A minibinder against a Peronosporaceae kinase domain protein

The starting design was an 89-residue helical minibinder that lay with two long helices across its target, a protein kinase domain-containing protein from Peronosporaceae. The target chain may be one domain of that protein. All structures and binding effects here were computed, not measured in a laboratory.

Target sequence: MQEVRSIFGLLWQLHANGLVHGDPRPPNVILYEERPLWIDHVEVQEASPHLREIDVEILTRSILSISRTVLLDPALKQLIDNYAKSATQEDMNLLAEEVYQCLVISN

Starting binder: SSEEEEEEEEIEKLIVKLQELQNQILKLGKMMKEGINPERNRKTLKEVAKEQKKASKKLKKKLKKKGLTTASIFFGFSSEKFLKFLLKN

Co-folded model of the target and the binder:
């Protein structure tokens, strides 16, 4: 759980500062002295709701190993849409918690 | 061996550099969001992101030589411990 929250929190830091990552997948994150950091930005861009949606969808699919061609569960899609619009830490945390629950169930 | 120590020092330096670059990226994003010199800061952001990509490539290469992946460093634990957490039932 803590690792999932950390990755989503790291992505939220970019979004809160007006940026998006472009390819926010776990292999592009390291924990150094318990601090996460992105190690491979594809293209850092100024944020918008659409670009935030793409970012968190990529991260969600990567953690859950869901192919780009598979439809997301409606509950999960709604949490992604809610966060993309609000950009709040609270909505990011709700998304992270649901992703963690999905990860636990699938394992 | 002094070669292993030198390689580990190089990895450490790259990680510190990546931390500094990340802090610069966040700062630039905030300044652009607040409308402070947005054209200049956009240009600087592109350069910092380029430097980050170069440092990331070097780090990945060095980790691969040691038989490590970014996933094994990702959590600050042994990769075995993290993989067991993810693959648990």
């Amino acid at each position: 759980m803590q690792e999932v929250r950390s990755i989503f929190g790291l992505l939220w830091q970019l979004h809160a500062n007006g940026l998006v990552h472009g390819d926010p997948r776990p292999p592009n994150v390291i924990l150094y002295e318990e601090r996460p950091l992105w190690i491979d930005h594809v293209e850092v861009q100024e944020a918008s709701p659409h670009l935030r949606e793409i970012d968190v969808e990529i991260l969600t699919r990567s953690i859950l190993s869901i192919s780009r061609t598979v439809l997301l569960d409606p509950a999960l899609k709604q949490l992604i849409d809610n966060y993309a619009k609000s950009a709040t830490q609270e909505d990011m945390n709700l998304l992270a918690e649901e992703v963690y629950q999905c990860l636990v169930i699938s394992n | 061996s002094s070669e292993e120590e030198e390689e580990e020092e190089e990895i450490e330096k790259l990680i510190v550099k990546l931390q500094e670059l990340q802090n610069q990226i966040l700062k630039l994003g905030k300044m652009m969001k607040e409308g402070i010199n947005p054209e200049r800061n956009r240009k600087t952001l592109k350069e910092v992101a380029k430097e980050q990509k170069k440092a990331s490539k070097k780090l990945k290469k060095k980790l691969k030589k040691k038989g490590l992946t970014t996933a094994s460093i990702f959590f600050g634990f042994s990769s075995e411990k993290f993989l067991k957490f993810l693959l648990k039932n």

Along the binder's first helix, Ile15 rested against target Ile30 and Tyr32, Gln22 against target Leu37, and Leu26 against target Gln13, Leu14 and Asn17. On the second, Ser56 hydrogen-bonded to the backbone of target Ile39, while Arg42 and Lys60 formed salt bridges with target Glu46 and Asp40, respectively. The third helix set Ile73 on target Ile30 and Phe74 on target Ile7 and Pro26. Each round made several swaps in the parent sequence, meaning the best binder so far.

Round 1 made Ile15Val, Gln22Met and Gly29Tyr, and predicted binding fell sharply. The variant could not be placed on the target with confidence, so its contacts were unknown. Valine shortened a side chain that had covered target Ile30 and Tyr32, and tyrosine put a large ring where glycine had skimmed target Asn17 and Leu19. Crowding there was plausible, but no single swap could be blamed.

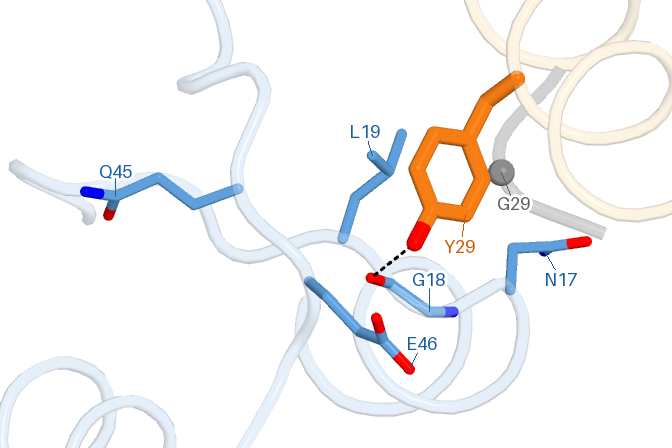
Gly29Tyr near target Asn17, Leu19 and Glu46, with the old side chain gray, the new one orange and target residues blue. Only one of the repeated predictions is pictured each time, with dashes for its possible hydrogen bonds; the text goes by what most predictions agree on, which may be fewer bonds.

In round 2, Lys53Tyr, Ile73Tyr and Phe85Trp were predicted to bind about as well as the parent sequence. Binder Tyr73 kept isoleucine's contact with target Ile30, and Tyr53 only grazed target Asp40 and His41. In a shifted pose, Trp85 reached from the fourth helix to target Leu31. The added aromatic surface brought no evident benefit and was not retained.

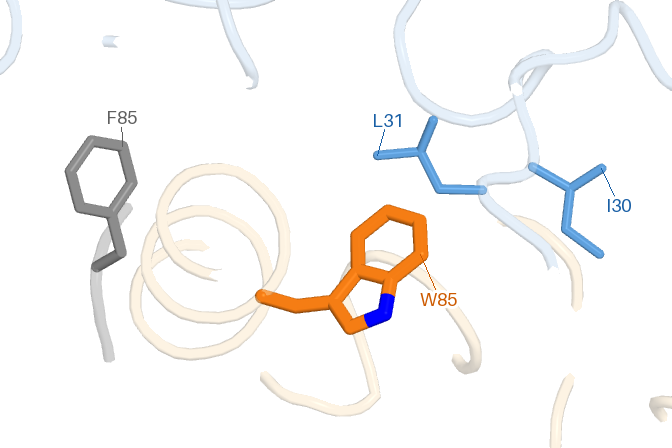
Phe85Trp near target Ile30 and Leu31, with the old binder overlaid on the new pose.

The round 3 variant, Ile15Tyr with Ser56Arg and Ile73Leu, was dropped for weaker predicted binding. Binder Tyr15 left target Ile30 and hydrogen-bonded to the target backbone at Arg35 and Pro36. Arg56 gained a salt bridge with target Asp40, and Leu73 a backbone bond with target Leu31. However, the binder moved, and its Met32 lost target Glu46 while its Thr70 lost a bond to target Pro27. The new polar contacts apparently did not repay the disturbed fit.

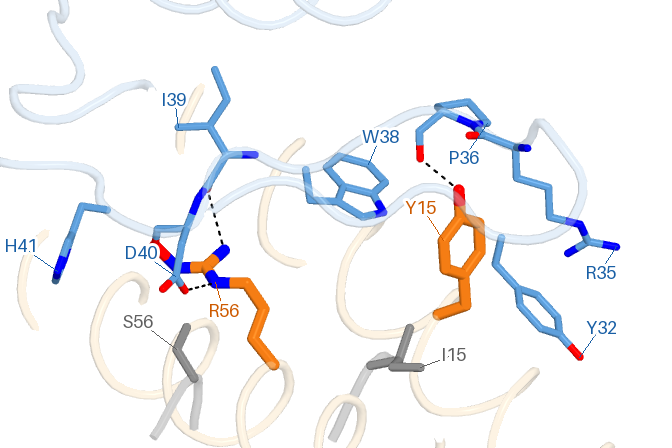
Ile15Tyr and Ser56Arg with target Tyr32, Arg35, Pro36, Ile39 and Asp40.

Round 4 brought Leu26Tyr, Leu59Tyr and Phe75Tyr, which in the model probably impaired recognition and were discarded. Binder Tyr26 held target Leu14 and Asn17 but lost Gln13. Tyr59 settled against target Ile30 and Ile39, where leucine had hardly reached, and binder position 75 stayed out of contact. The pose shifted, suggesting that a ring at binder position 26 or 59 fitted less easily than leucine.

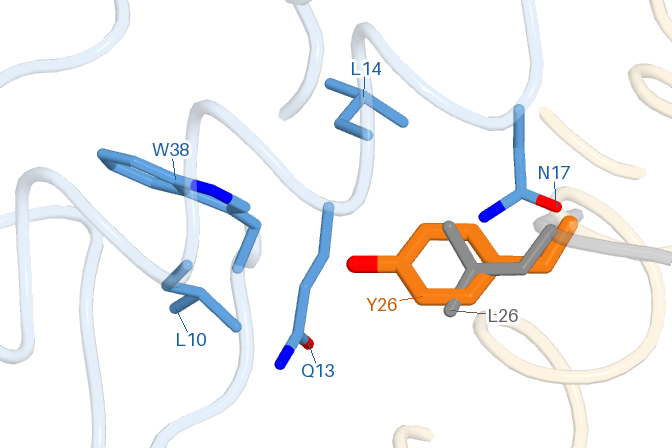
Leu26Tyr with target Gln13, Leu14 and Asn17.

Round 5 assessed Phe75Lys and Lys88His, and the modelled binder performed like the parent sequence, which stayed in place. Neither position had a lasting contact with the target before or after, which probably explained why even trading a ring for a charge mattered little.

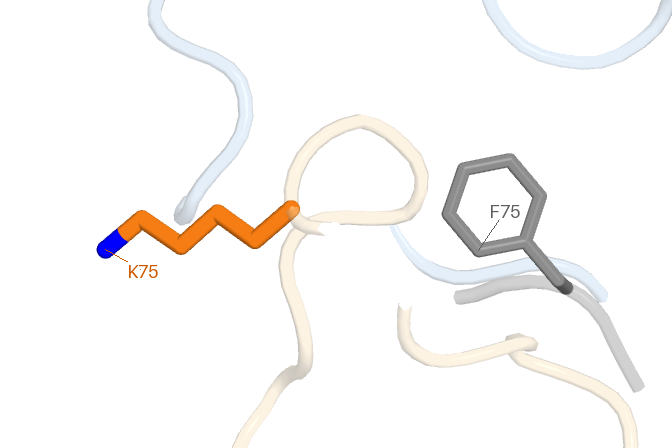
Phe75Lys, with the old binder overlaid on the new pose and no target residue near enough to draw.

After Ile73Val and Phe85Tyr in round 6, predicted binding moved neither up nor down. The shorter Val73 no longer reached target Ile30, and the binder's Tyr85 found no partner. The contact made by binder Ile73 thus seemed dispensable, and the starting design remained the parent sequence.

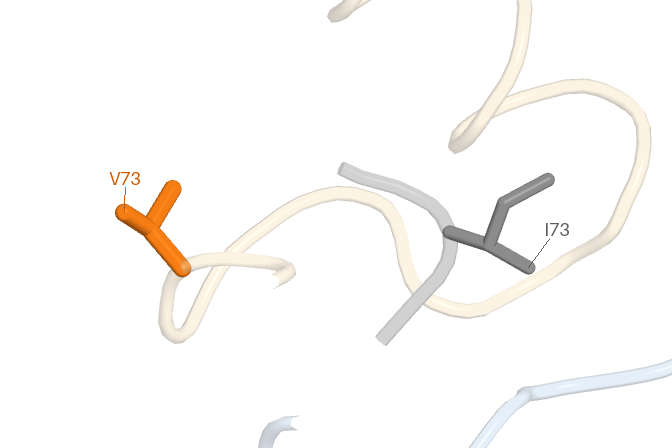
Ile73Val, with the old binder superposed on the new pose and no target residue in drawing range.

In round 7, Gln52His, Lys60Arg and Ala71Met were predicted to bind better than the parent sequence. The pose shifted, and binder position 52 exchanged target His41 for Trp38 and Val42, surfaces suited to a flat imidazole ring. Arg60 gave up lysine's salt bridge with target Asp40 and hydrogen-bonded to target Asn28 and the Ile39 backbone, as a guanidinium group with several donors can. Binder Met71 made no stable contact. The credit could not be divided, and all three swaps entered the parent sequence.

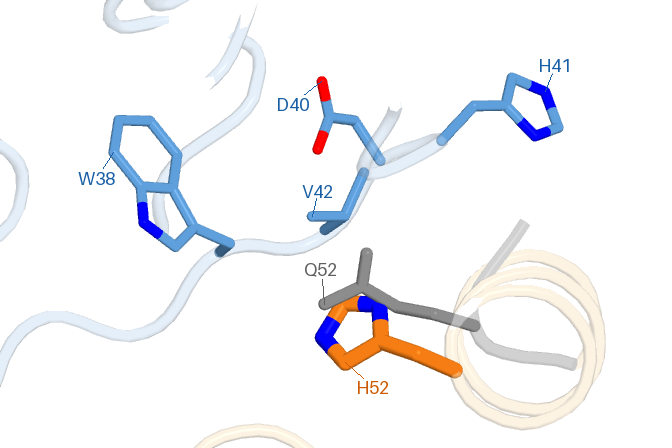
Gln52His with target Trp38, His41 and Val42.

The round 8 variant, Glu12Asp with Gln19Glu and Leu63Glu, showed no predicted gain or loss and was set aside. Binder Asp12 preserved the hydrogen bond to target Tyr32, while Glu63 lost a faint touch on target Ile39. Glu19 stayed against target Leu37 and added a salt bridge with target Arg35. Charged groups must shed water to pair, which may have cancelled the benefit.

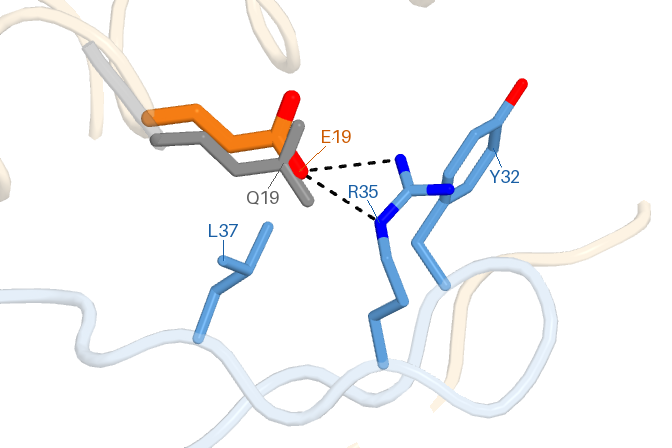
Gln19Glu with target Tyr32, Arg35 and Leu37.

Round 9 made Glu12Gln, Leu45Met and Leu87Ile, which in the model probably left recognition intact. Binder Gln12 still bonded to target Tyr32, so that contact did not need a charge. Met45 extended leucine's contact with target Val44 to include Leu19, and binder position 87 remained clear of the target. None of the swaps was kept.

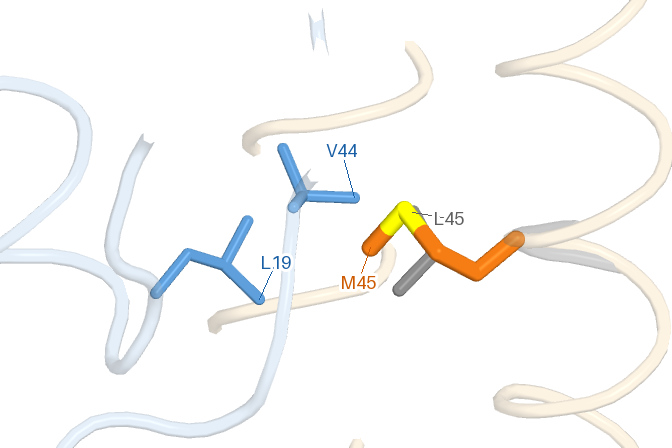
Leu45Met with target Leu19 and Val44.

Round 10 tested Lys33Tyr, Lys53Arg and Glu80Arg, and computed binding matched that of the parent sequence, which was retained. Binder Tyr33 lost the hydrogen bond to the backbone of target Ala16. Arg53 only brushed target His41 and Val42, whereas lysine had rested on that histidine, and binder position 80 stayed outside the interface. Neither lysine's contact appeared essential.

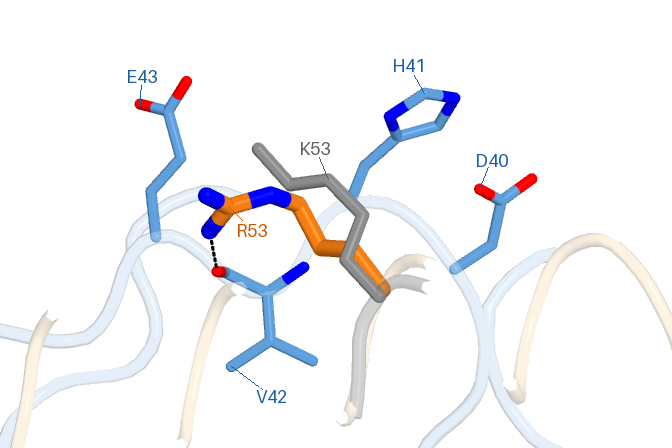
Lys53Arg with target Asp40, His41, Val42 and Glu43.

With Ser56Glu and Lys84Glu in round 11, predicted binding dropped steeply, and both swaps were rejected. Binder Glu56 lay against target Ile39 and Asp40, as serine had, but now held a carboxylate close to the aspartate's. In the altered pose, binder His52 left target Trp38 and binder Glu12 neared the like-charged target Glu33. Since binder position 84 made no regular contact, repulsion and bulk at 56 were the likelier causes.

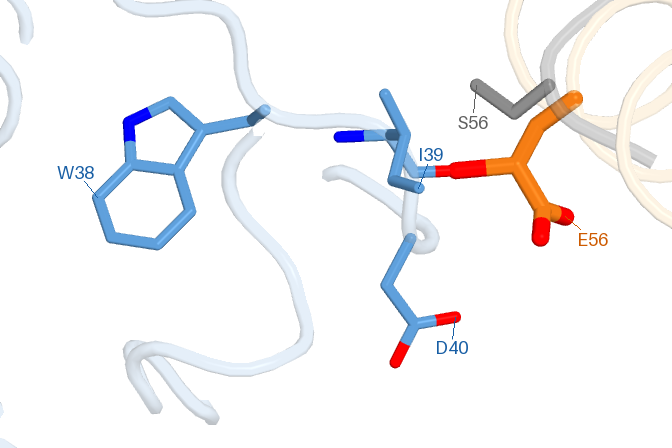
Ser56Glu with target Trp38, Ile39 and Asp40.

In round 12, Ser79Pro and Leu87Tyr were expected to bind much as the parent sequence did, and were not adopted. Pro79, in a binder loop, gained a contact with the target's terminal Asn107, while binder Tyr87 remained free. Binder His52 picked up target Ile39 and His41 as binder Lys53 released the latter, an apparently even exchange.

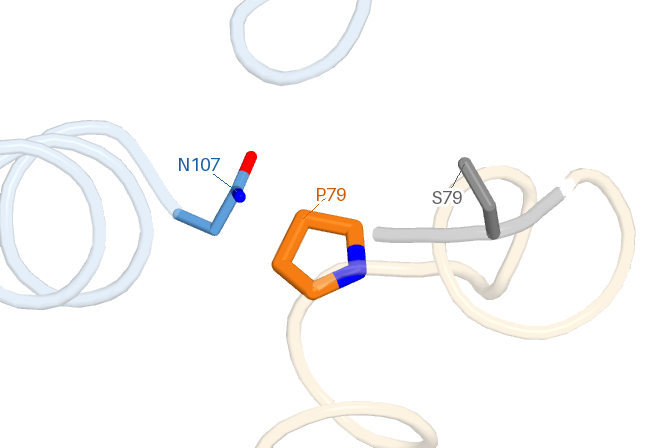
Ser79Pro near target Asn107, with the old binder overlaid on the new pose.

The round 13 variant, Ser72Asn with Phe75Trp and Lys88Ala, neither gained nor lost in predicted binding and was passed over. Binder Phe75 rested on target Leu31 in this parent sequence, whereas tryptophan met target Glu3. Ala88 gave up a marginal approach to target Asn107, and binder position 72 stayed unengaged. The third helix seemed able to change partners at little cost.

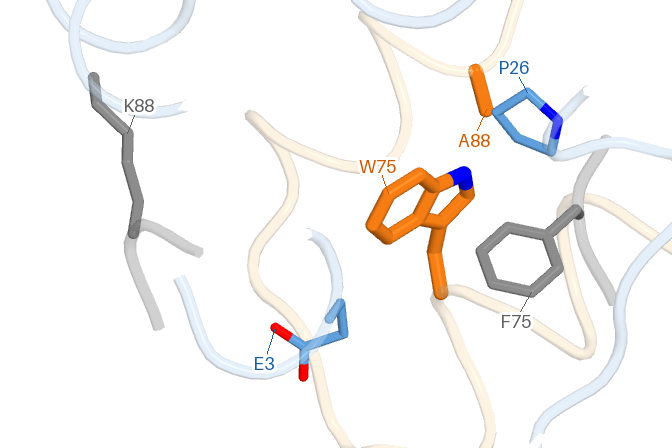
Phe75Trp and Lys88Ala with target Glu3 and Pro26, the old binder superposed on the new pose.

Round 14 brought Lys33Gln and Arg60Ile, which in the model probably preserved recognition but were not carried forward. Binder Gln33 lost the bond to target Ala16. Ile60 forfeited arginine's hydrogen bonds to target Asn28 and Ile39 yet still leaned on the latter. Nonpolar contact may therefore have sufficed, a reason not to credit those bonds alone for round 7.

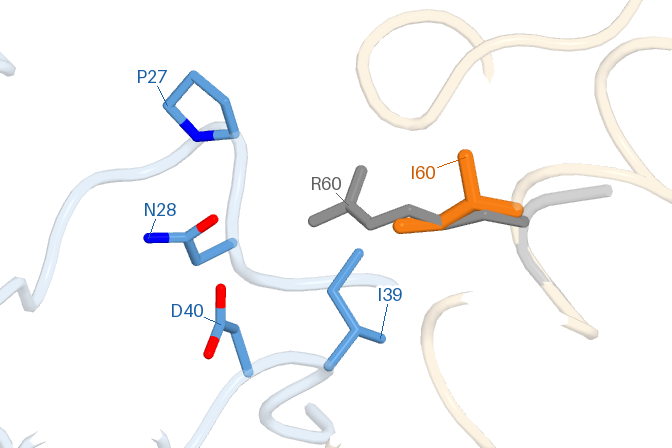
Arg60Ile with target Pro27, Asn28, Ile39 and Asp40.

Round 15 assessed Ser56His, Lys57Thr and Leu87Trp; the modelled binder fell far short of the parent sequence and was discarded. Binder His56 kept serine's neighbours and bonded to the backbone of target Ile39, but Thr57 lost lysine's contact with target His41. As the pose changed, binder His52 left target Trp38 and binder Arg60 left target Asn28. The binder's Trp87 stayed out of contact. Histidine carries no negative charge, so size at position 56 was the simplest explanation shared with rounds 3 and 11.

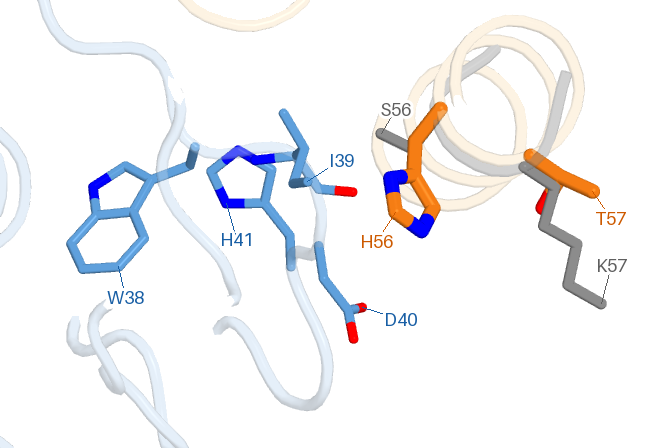
Ser56His and Lys57Thr with target Trp38, Ile39, Asp40 and His41.

After Ser72Trp and Leu83Ile in round 16, predicted binding held level and the parent sequence stood. Neither position engaged the target with its old or new side chain. Binder Arg60 gained a salt bridge with target Asp40, as it had in several other neutral rounds.

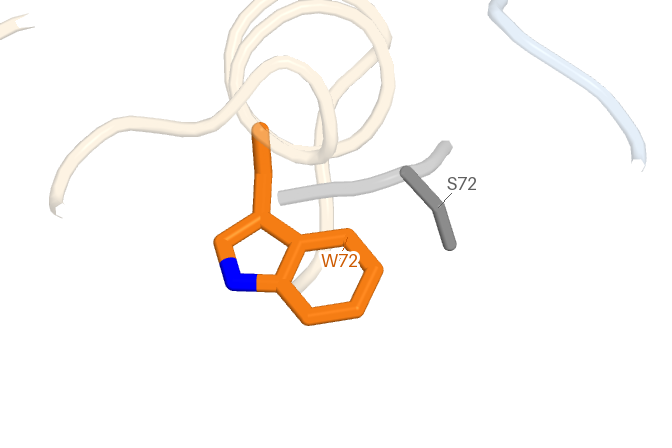
Ser72Trp, with the old binder overlaid on the new pose and no target residue close enough to show.

In round 17, Lys33Glu, Phe75Tyr and Leu87Ile were predicted to bind like the parent sequence and were left behind. Binder Glu33 lost the bond to target Ala16, Tyr75 left target Leu31 and merely grazed Pro26, and binder Ile87 had no partner. Position 33 had now tolerated aromatic, neutral polar and acidic side chains, suggesting that its bond contributed little.

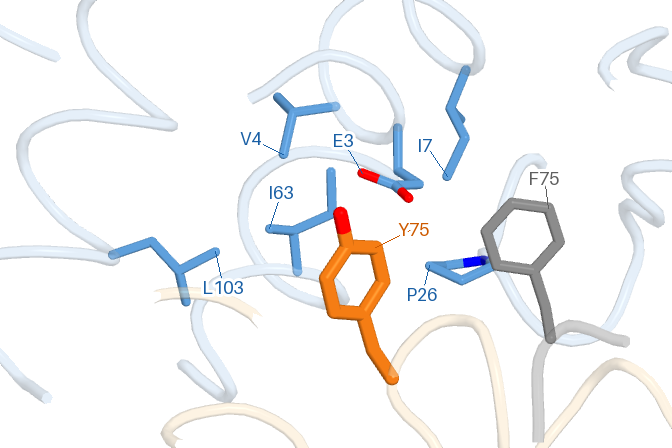
Phe75Tyr near target Val4, Ile7, Pro26 and Ile63, with the old binder superposed on the new pose.

The round 18 variant, Glu7Leu with Ile73Ala and Phe75Leu, offered no predicted gain or loss and was not kept. The smaller third-helix residues gave up light contact with target Ile30 and firmer contact with target Leu31, while binder position 7 stayed off the interface. Those contacts again seemed to bear little load.

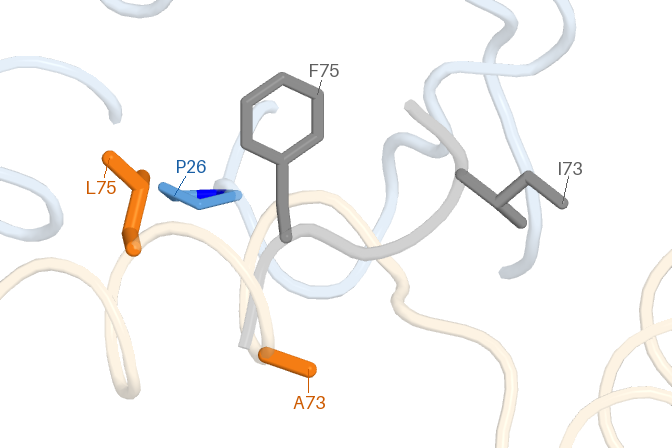
Phe75Leu and Ile73Ala near target Pro26, with the old binder overlaid on the new pose.

Round 19 made Gln22Met and Leu87Phe, which in the model probably enhanced recognition, and both were kept. In the parent sequence, binder Gln22 had only skirted target Leu10, Gln13, Leu37 and Trp38. Methionine settled against that tryptophan, a favorable pairing of a flexible thioether with an aromatic ring. Binder Phe87 made no lasting contact, so Met22 was the likelier contributor, although the pose shifted and neither swap was tried alone. Its presence in round 1 suggested that the companion swaps or the different parent sequence had caused that loss.

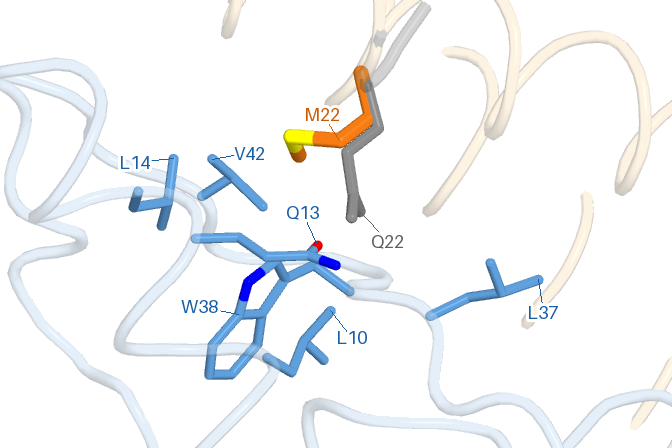
Gln22Met with target Leu10, Leu14, Leu37 and Trp38.

The best design overall came from round 19. It carried Gln22Met, Gln52His, Lys60Arg, Ala71Met and Leu87Phe, had a confidently modelled interface, and was predicted to bind far better than the start.

Final binder: SSEEEEEEEEIEKLIVKLQELMNQILKLGKMMKEGINPERNRKTLKEVAKEHKKASKKLRKKLKKKGLTTMSIFFGFSSEKFLKFLFKN

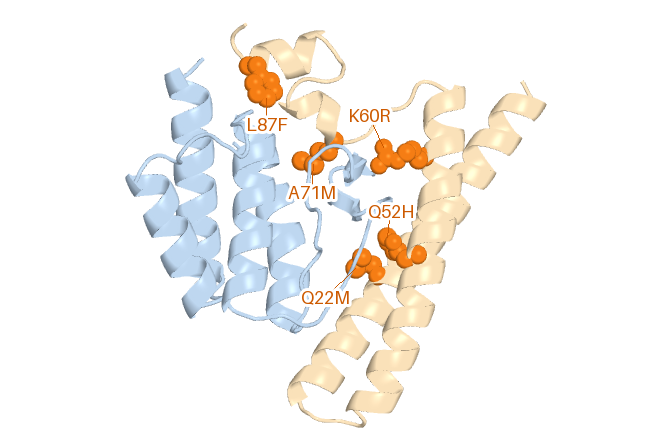
The final complex, with the target pale blue, the binder pale orange and side chains that differ from the start as orange spheres.

The predictions favored a binder that engaged target Trp38 from both long helices, with flexible, nonpolar methionine at 22 and a compact histidine ring at 52. They also favored keeping aliphatic residues at 15, against target Ile30 and Tyr32, and at 26, against target Gln13, Leu14 and Asn17. Binder Arg42 paired with target Glu46, and binder Arg60 with target Asn28 and Asp40, although isoleucine had been tolerated at 60. In the final pose, binder Met71 covered target Glu3, Ile7 and Val29, and binder Phe75 lay among target Val4, Ile7, Pro26 and Ile63. Hydrophobic side chains suited that patch, and the earlier tolerance at 75 might not hold in this arrangement.

Above all, the predictions favored keeping a small serine at binder position 56, beside target Ile39 and Asp40, since every variant with arginine, glutamate or histidine there lost ground. On weaker evidence, they argued against replacing binder Ile15 or placing tyrosine at 26, 29 or 59. All of these swaps had companions, so each assignment remained an inference. Extra salt bridges and peripheral contacts generally left predicted binding unchanged, while both gains came with closer packing around target Trp38.